The target was the large ribosomal subunit protein eL30 from an unclassified archaeon of the Candidatus Altiarchaeales, or possibly one domain of it. The site lay across two helices and the loop residues just after them.

Target sequence: MKELKQKLGTAVKTGKLAIGSKNVIKLLLNGTSKMIILSVNCPKDLKEKIVYYCRLAEVPCHTAKSSGMEIGAACGKPFNISALAVIQEGDSTILDLAR

The starting binder, a 117-residue nanobody: EVQLVESGGGLVQTGGSLRLSCTASGSISSFVLMGWYRQVPGTQYELVAGIFMGGNTKYEDSVKGRFTISRDNAKNTLYLQMNSLKPEDTGMYYCAGPTLSDPRKSWGQGTQVTVSS

Structure prediction before any mutation:
Amino acid sequence: MKELKQKLGTAVKTGKLAIGSKNVIKLLLNGTSKMIILSVNCPKDLKEKIVYYCRLAEVPCHTAKSSGMEIGAACGKPFNISALAVIQEGDSTILDLAR
Amino acid sequence: EVQLVESGGGLVQTGGSLRLSCTASGSISSFVLMGWYRQVPGTQYELVAGIFMGGNTKYEDSVKGRFTISRDNAKNTLYLQMNSLKPEDTGMYYCAGPTLSDPRKSWGQGTQVTVSS
């Protein structure tokens, strides 16, 4: 958790993220995302759909051990985040989660 | 079911050029990531060049600046312009990609590219 919070915080400040399942799918189809992050409590149907689009677009998909509320807080948001896309990692090491 | 047929392979000397074509039996606008693959040692197929539904392109590092992928949606055809060819580019090249409705990649039968010294 602490490591993911630091990576997301740095990516928010120095990079570019897109939040929400609709934005994630749009970016996957356009080839503009480097990685997808899902919360541990992402609803099953939504997770299956996003994993499917990640396979089609050949984009790494990481399911975090953190809840959507924890991921929201790490991104500076007061709400649940079930899915986000990394467009630019900035100075963060967030892409290392795909390894 | 979209069928794919590759053509344009052949024997060429180092430094030469080839243009590969992949003609589809149906619309290619619904492919999520359509591209050219070649087999690497160890039984893997790796993407050499791809084009996304939205039009953005992606290339393997070893071919950047030498290969250009393009498509003509009206002709249902994907192209790969291969310039400055090297012997390590030798291999069987396949056109492939999944559609939104079919996640399994449709594959062609391949076209052989052979680059001599």

Numbering is sequential along each chain, not by an antibody scheme. All structures and binding changes here were predicted by computer, and none was measured at the bench.

Initially, the binder's CDR2 lay against target Leu29, Asn30 and Gly31, and its CDR3 against target Tyr52, Tyr53 and Leu56. CDR1 reached target Leu29, Leu56, Ala57 and Glu58, and that glutamate also paired with binder Tyr37 and Lys105. Each round altered the template, meaning the best design up to that point.

## Round 1: P103L

Of the starting design and its P103L variant, the predicted better binder was the starting design. Pro103, in CDR3, had rested against target Tyr52, whereas the leucine variant could not be placed reliably on the target. Leucine is also nonpolar, so the loss may reflect the backbone restraint that proline supplies.

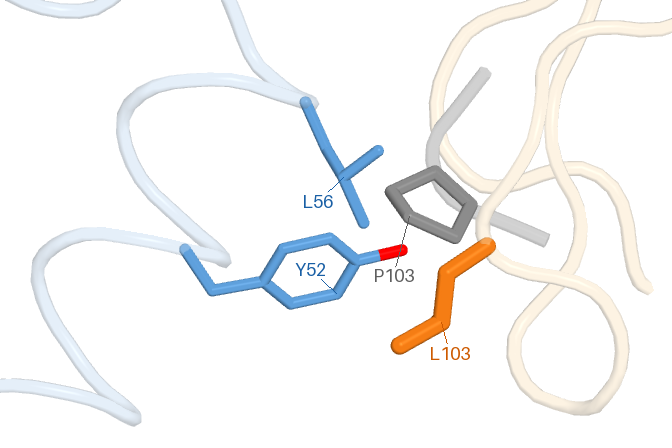
P103L beside target Tyr52 and Leu56, with the old side chain gray, the new one orange and target residues blue. Each close-up shows one of several predicted models, with close polar atoms joined by dashes; a bond that most other predictions lack is treated as absent in the text.

## Round 2: F52Q/P103A

With F52Q/P103A in place, predicted binding became much looser. Phe52 of CDR2 had covered target Asn30, Gly31 and Ala57, and no dependable binding mode emerged for the variant. Losing either this flat aromatic face or the proline against target Tyr52 could have been responsible.

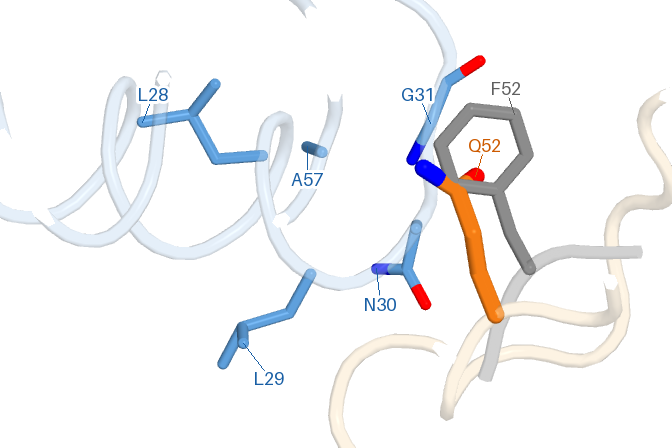
F52Q with target Leu28 to Gly31 and Ala57.

## Round 3: S101G/K105E

The S101G/K105E variant was modelled as a weaker binder than the template. In CDR3, Ser101 had only grazed target Tyr52, but Lys105 had formed a salt bridge with target Glu58. The variant's position on the target was uncertain. Facing one carboxylate with another was the obvious suspect, though glycine may also have slackened the loop.

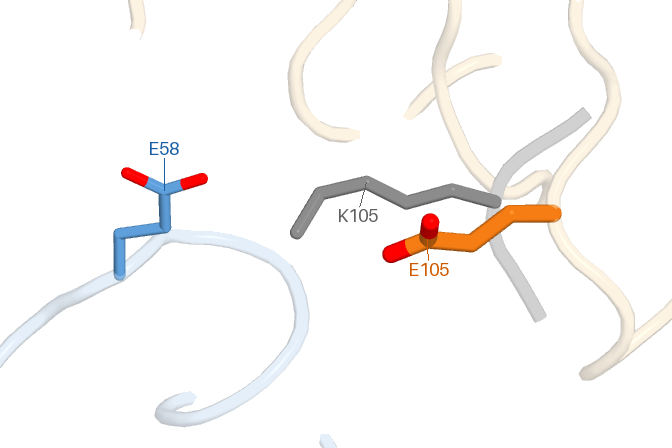
K105E with target Glu58.

## Round 4: P98I

P98I likely made the nanobody a looser binder. Pro98, near the start of CDR3, had leaned on target Leu56, and the isoleucine variant gave no trustworthy complex. A larger hydrophobic group might seem to suit a leucine partner, but the compact ring probably fitted better or helped shape the loop.

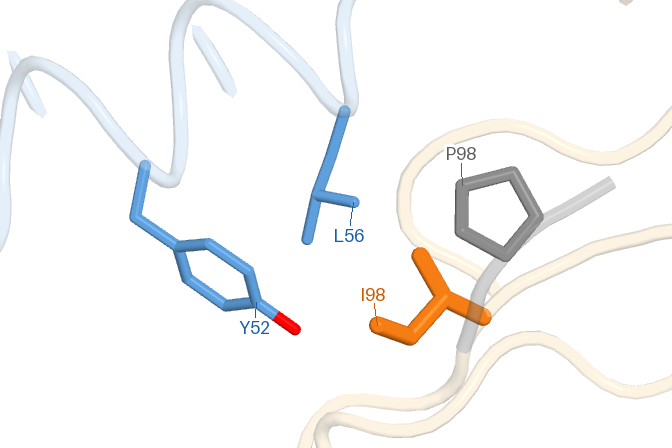
P98I with target Tyr52 and Leu56.

## Round 5: P103K/K105E

Between the template and P103K/K105E, the prediction favored the template by a wide margin, so the starting design stayed. The variant lacked both the proline against target Tyr52 and the lysine paired with target Glu58, and its placement was unresolved. Moving the positive charge two residues along evidently did not compensate.

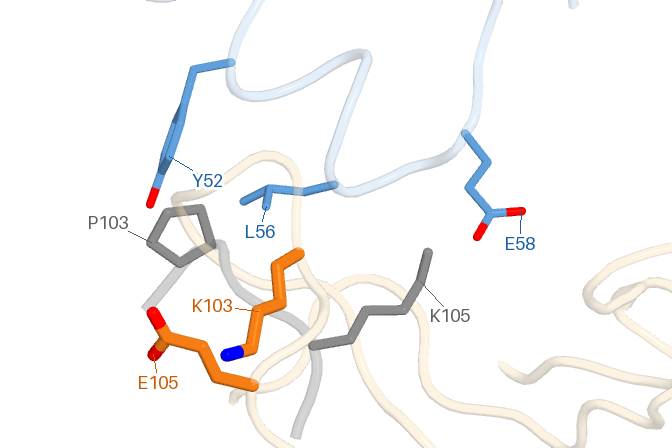
P103K/K105E laid onto the earlier design's pose, with target Tyr52, Leu56 and Glu58.

## Round 6: G54L/L100V

Once G54L/L100V was introduced, the binder was predicted to hold the target more tightly, and this variant became the template. Leu54 in CDR2 kept the glycine's backbone-to-backbone hydrogen bond with target Leu29 and added side-chain packing against target Leu29 and Asn30. Binder Phe52 and Met53 now also touched that leucine, and Met53 made a second backbone bond to it.

In CDR3, Val100 did what leucine had done, bonding through its backbone to target Tyr52 and lying against target Tyr53. The new contacts point to Leu54 burying more of a nonpolar patch, but neither substitution was tested alone.

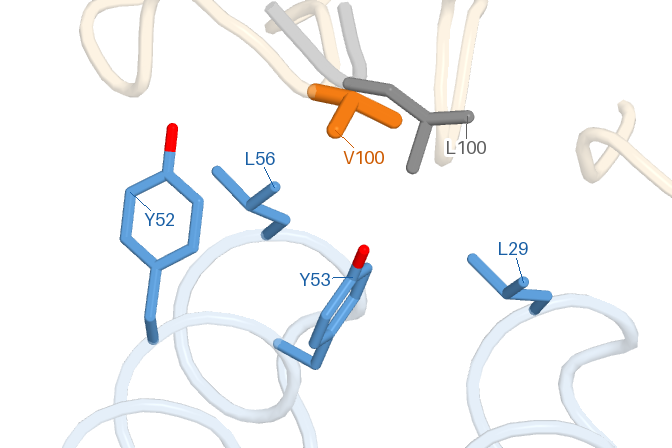
L100V with target Leu29, Tyr52, Tyr53 and Leu56.

## Round 7: L54F

The L54F variant was computed to bind more weakly than the new template. Phenylalanine still touched target Leu29 and Asn30, but its backbone bond to Leu29 was gone, as was the one from the backbone of binder Asn56 to target Asn30. The rigid ring probably displaced CDR2 enough to spoil these bonds, which need precise geometry.

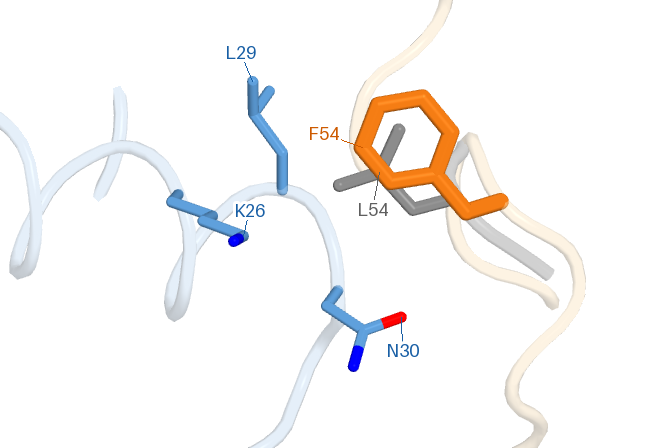
L54F with target Lys26, Leu29 and Asn30.

## Round 8: N56G

N56G likely made a far tighter binder, and it was carried forward. Asn56 of CDR2 had packed against target Asn30 and made two hydrogen bonds with it, one from its side chain and one from its main chain. Glycine kept only the latter, so the contacts do not explain the gain. Perhaps its backbone freedom and lack of bulk let the loop settle with less strain.

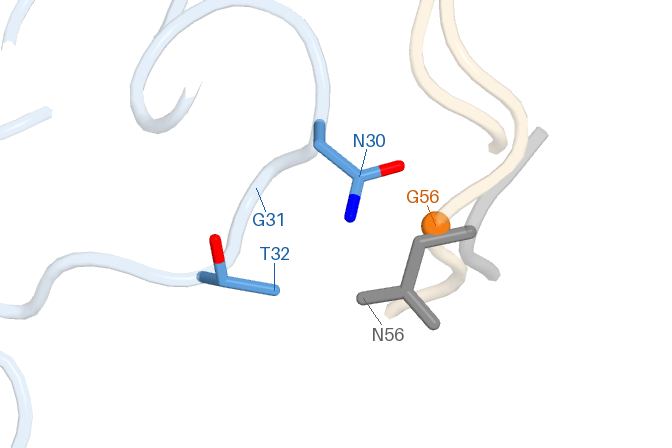
N56G with target Asn30, Gly31 and Thr32.

## Round 9: V32W/G56S

Of the template and V32W/G56S, the template was by far the better predicted binder. Val32 of CDR1 had nestled among target Leu29, Leu56 and Ala57, bridging the two helices, while Gly56 bonded to target Asn30. The variant had no reliable placement. Tryptophan may have overfilled the valine's niche, and serine may have undone the benefit of glycine.

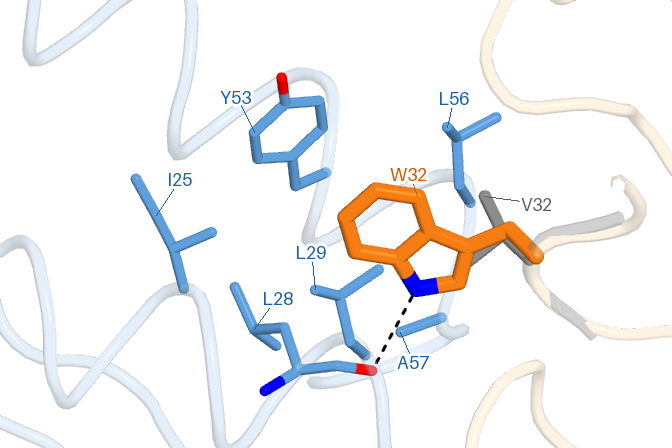
V32W with target Ile25, Leu28, Leu29, Tyr53, Leu56 and Ala57.

## Round 10: G56I

With G56I alone, modelled binding loosened sharply. Where glycine had made its backbone bond to target Asn30, isoleucine left the whole complex in doubt. A β-branched side chain adds bulk and restricts the main chain, which fitted the idea that this part of CDR2 needed room or flexibility.

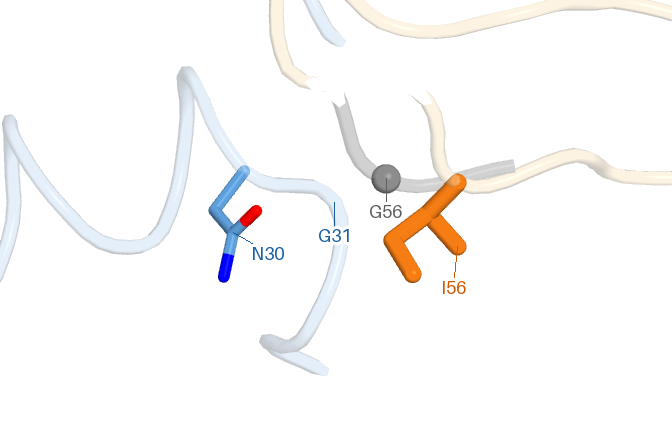
G56I with target Asn30 and Gly31.

## Round 11: P98L

The P98L variant was a much weaker binder than the template in the prediction. Leucine touched target Leu56 just as proline had, so the contacts offered no explanation. Together with the isoleucine result, this suggested that proline contributed its small size or its hold on the CDR3 backbone.

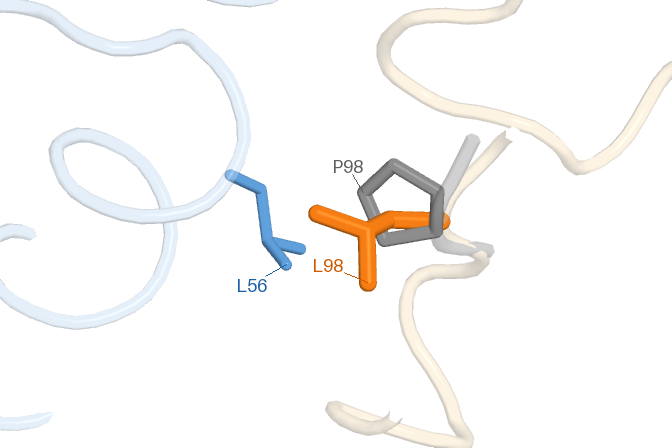
P98L with target Leu56.

## Round 12: F52L/K58R

F52L/K58R was expected to loosen binding relative to the template. In CDR2, Leu52 kept the phenylalanine's contacts with target Leu29 and Asn30 but no longer reached Gly31 or Ala57. Binder Lys58 had merely brushed target Glu58, whereas arginine bonded to the backbone of target Ala57.

Binder Leu33 gained contact with that alanine, but Val32 came away from target Leu29 and Val100 from target Tyr53. The new interactions apparently did not repay the lost packing, though the two substitutions could not be judged separately.

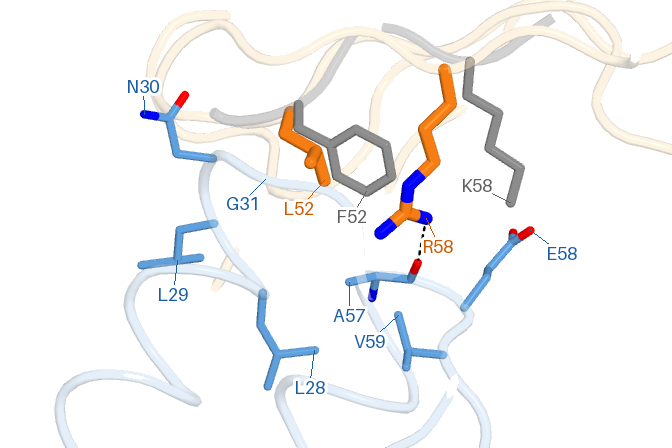
F52L/K58R with target Leu28 to Gly31 and Ala57 to Val59.

## Round 13: P103L

When P103L was tried on the current template, the template was the better predicted binder of the two. Pro103 now lay against target Tyr52 and Arg55. Leucine kept both contacts, reached target Leu56 and added a backbone hydrogen bond to target Tyr52. That richer set did not account for the result, which again hinted that proline mattered for loop shape.

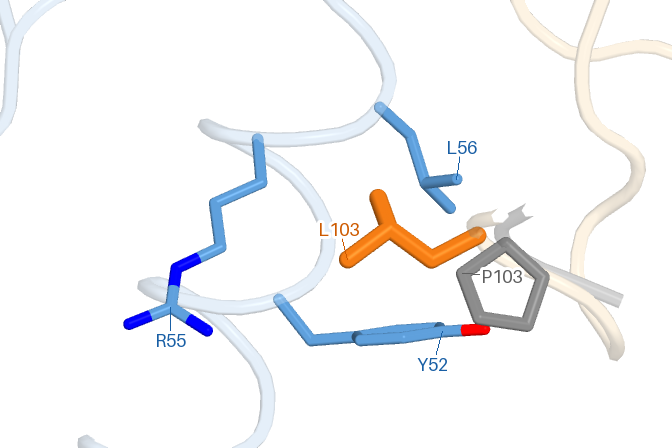
P103L with target Tyr52, Arg55 and Leu56.

## Round 14: L33F/G55T

On introducing L33F/G55T, computed binding fell steeply. Leu33 of CDR1 had packed against target Glu58, and Gly55 of CDR2 had hardly touched target Asn30. No convincing complex was obtained for the variant. The ring may have crowded the glutamate, or threonine may have distorted the CDR2 turn.

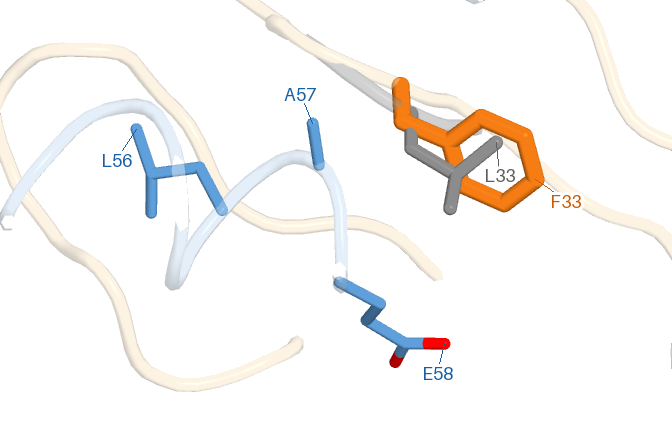
L33F with target Leu56, Ala57 and Glu58.

## Round 15: F52Y/D102E

The F52Y/D102E variant was predicted to be a stronger binder and replaced the template. Binder Tyr52 preserved the ring's packing on target Leu29, Asn30, Gly31 and Ala57 and added a hydrogen bond to the Ala57 backbone. In CDR3, Asp102 had only skimmed target Tyr52, and Glu102 made no lasting contact. The new hydroxyl was therefore the likelier source of the gain, although an indirect effect of the glutamate remained possible.

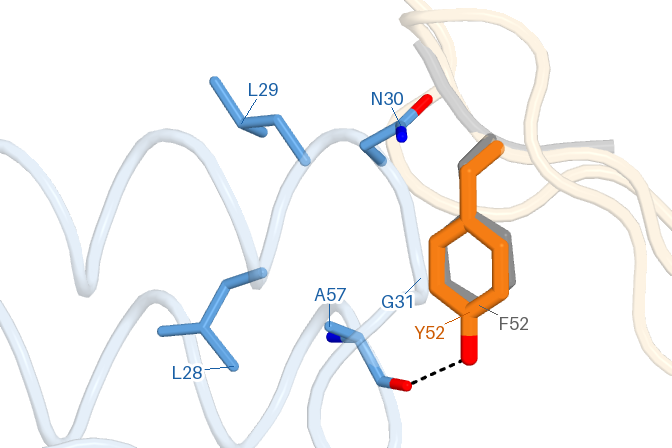
F52Y with target Leu28 to Gly31 and Ala57.

## Round 16: V32Y/Y52S

V32Y/Y52S likely made the nanobody a far looser binder, and its position on the target could not be established. A large ring replaced the valine among target Leu29, Leu56 and Ala57, while serine replaced the ring spanning target Leu29 to Gly31 and Ala57. Plausibly one spot was overfilled and the other left hollow, with serine too short to supply the tyrosine's hydrogen bond.

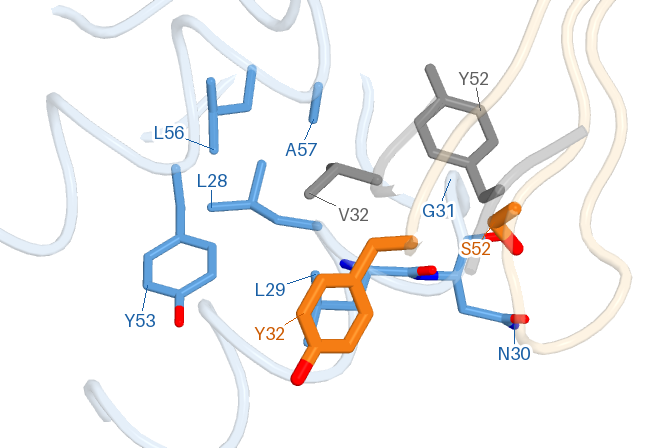
V32Y/Y52S laid onto the earlier design's pose, with target Leu28 to Gly31, Tyr53, Leu56 and Ala57.

## Round 17: G56F/T99V

Compared with G56F/T99V, the template was much the better modelled binder. Gly56 had bonded to target Asn30, while Thr99 of CDR3 had sat at the margin of target Tyr52 and Leu56. The variant found no credible binding mode. Given the earlier result with isoleucine, bulk at binder position 56 was the likelier cause, though Val99 was not tested separately.

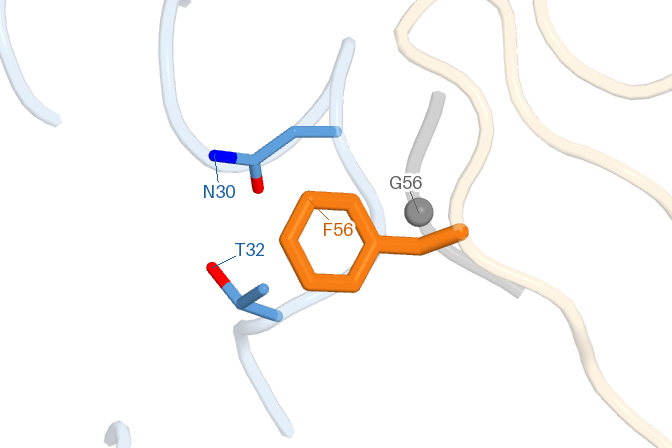
G56F with target Asn30 and Thr32.

## Round 18: Y52D/V100L

With Y52D/V100L, predicted binding was greatly weakened and the complex became uncertain. Val100 had held target Tyr52 and Tyr53, but leucine had made the same contacts in the starting design. Suspicion thus fell mainly on binder Asp52, which gave up the aromatic packing and put a charge where tyrosine had bonded to the backbone of target Ala57.

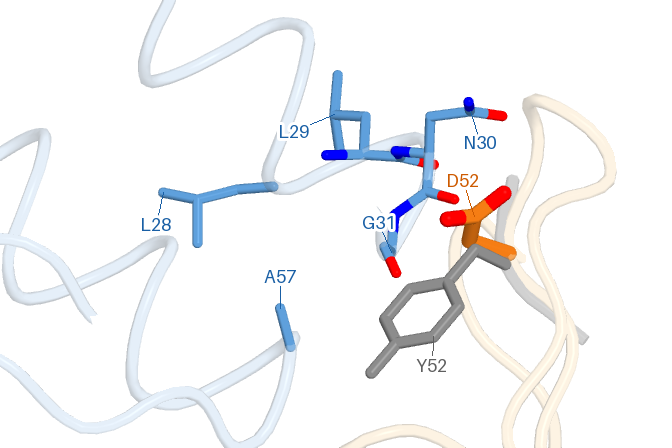
Y52D laid onto the earlier design's pose, with target Leu28 to Gly31 and Ala57.

## Round 19: L33Y/G55S

The L33Y/G55S variant was computed to be a far weaker binder than the template. Ser55, like glycine, scarcely met target Asn30. Tyr33 lost the leucine's packing on target Glu58 and found no stable partner. Binder Val32 also lost target Ala57, and framework Tyr37 its hydrogen bond to target Glu58. Losses clustered here suggested that the ring was poorly accommodated, although serine may have contributed.

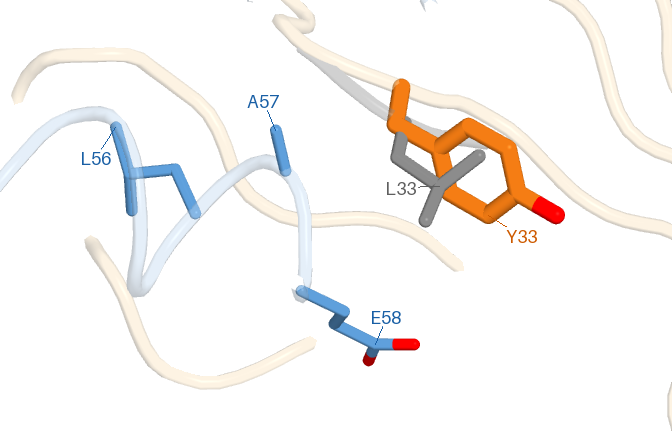
L33Y with target Leu56, Ala57 and Glu58.

## What the target wants from a binder

The best design overall came from round 15 and carried F52Y/G54L/N56G/L100V/D102E. It was predicted to bind far better than the starting nanobody, with a confidently modelled interface.

Final sequence: EVQLVESGGGLVQTGGSLRLSCTASGSISSFVLMGWYRQVPGTQYELVAGIYMLGGTKYEDSVKGRFTISRDNAKNTLYLQMNSLKPEDTGMYYCAGPTVSEPRKSWGQGTQVTVSS

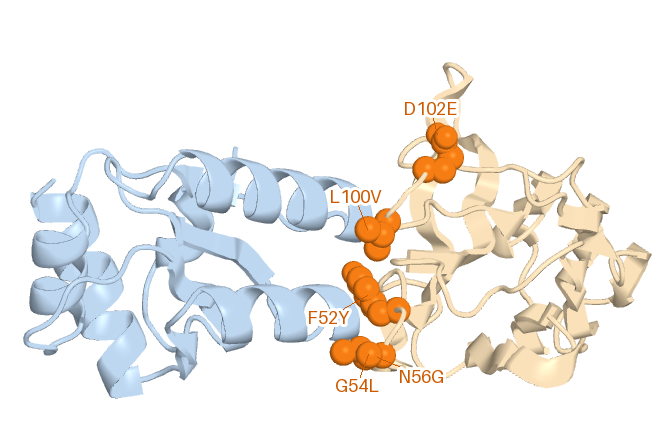
The final complex, with the target pale blue, the binder pale orange and side chains that differ from the start as orange spheres.

The predictions favored a CDR2 fitted closely to target Leu29, Asn30 and Gly31, with backbone hydrogen bonds from binder Met53, Leu54 and Gly56. At binder position 52 they preferred an aromatic ring, particularly a tyrosine that also reached the backbone of target Ala57. Leucine suited position 54 better than phenylalanine, and glycine at 56 gave the clearest single gain.

Against the target's other helix, the favored designs kept compact nonpolar residues: Val32 between target Leu29, Leu56 and Ala57, Pro98 on target Leu56, Val100 on target Tyr53 and Pro103 on target Tyr52. Target Glu58 was met by packing from Leu33, a hydrogen bond from Tyr37 and the positive charge of Lys105.

The predictions argued against replacing either proline or adding bulk at binder position 56. They also disfavored aromatics at 32 or 33, nonaromatic residues at 52, side chains at 55 and an acid at 105, though these were tested only in paired substitutions. Extra contacts alone were a poor guide, and preserving loop shape and backbone bonding appeared to matter more.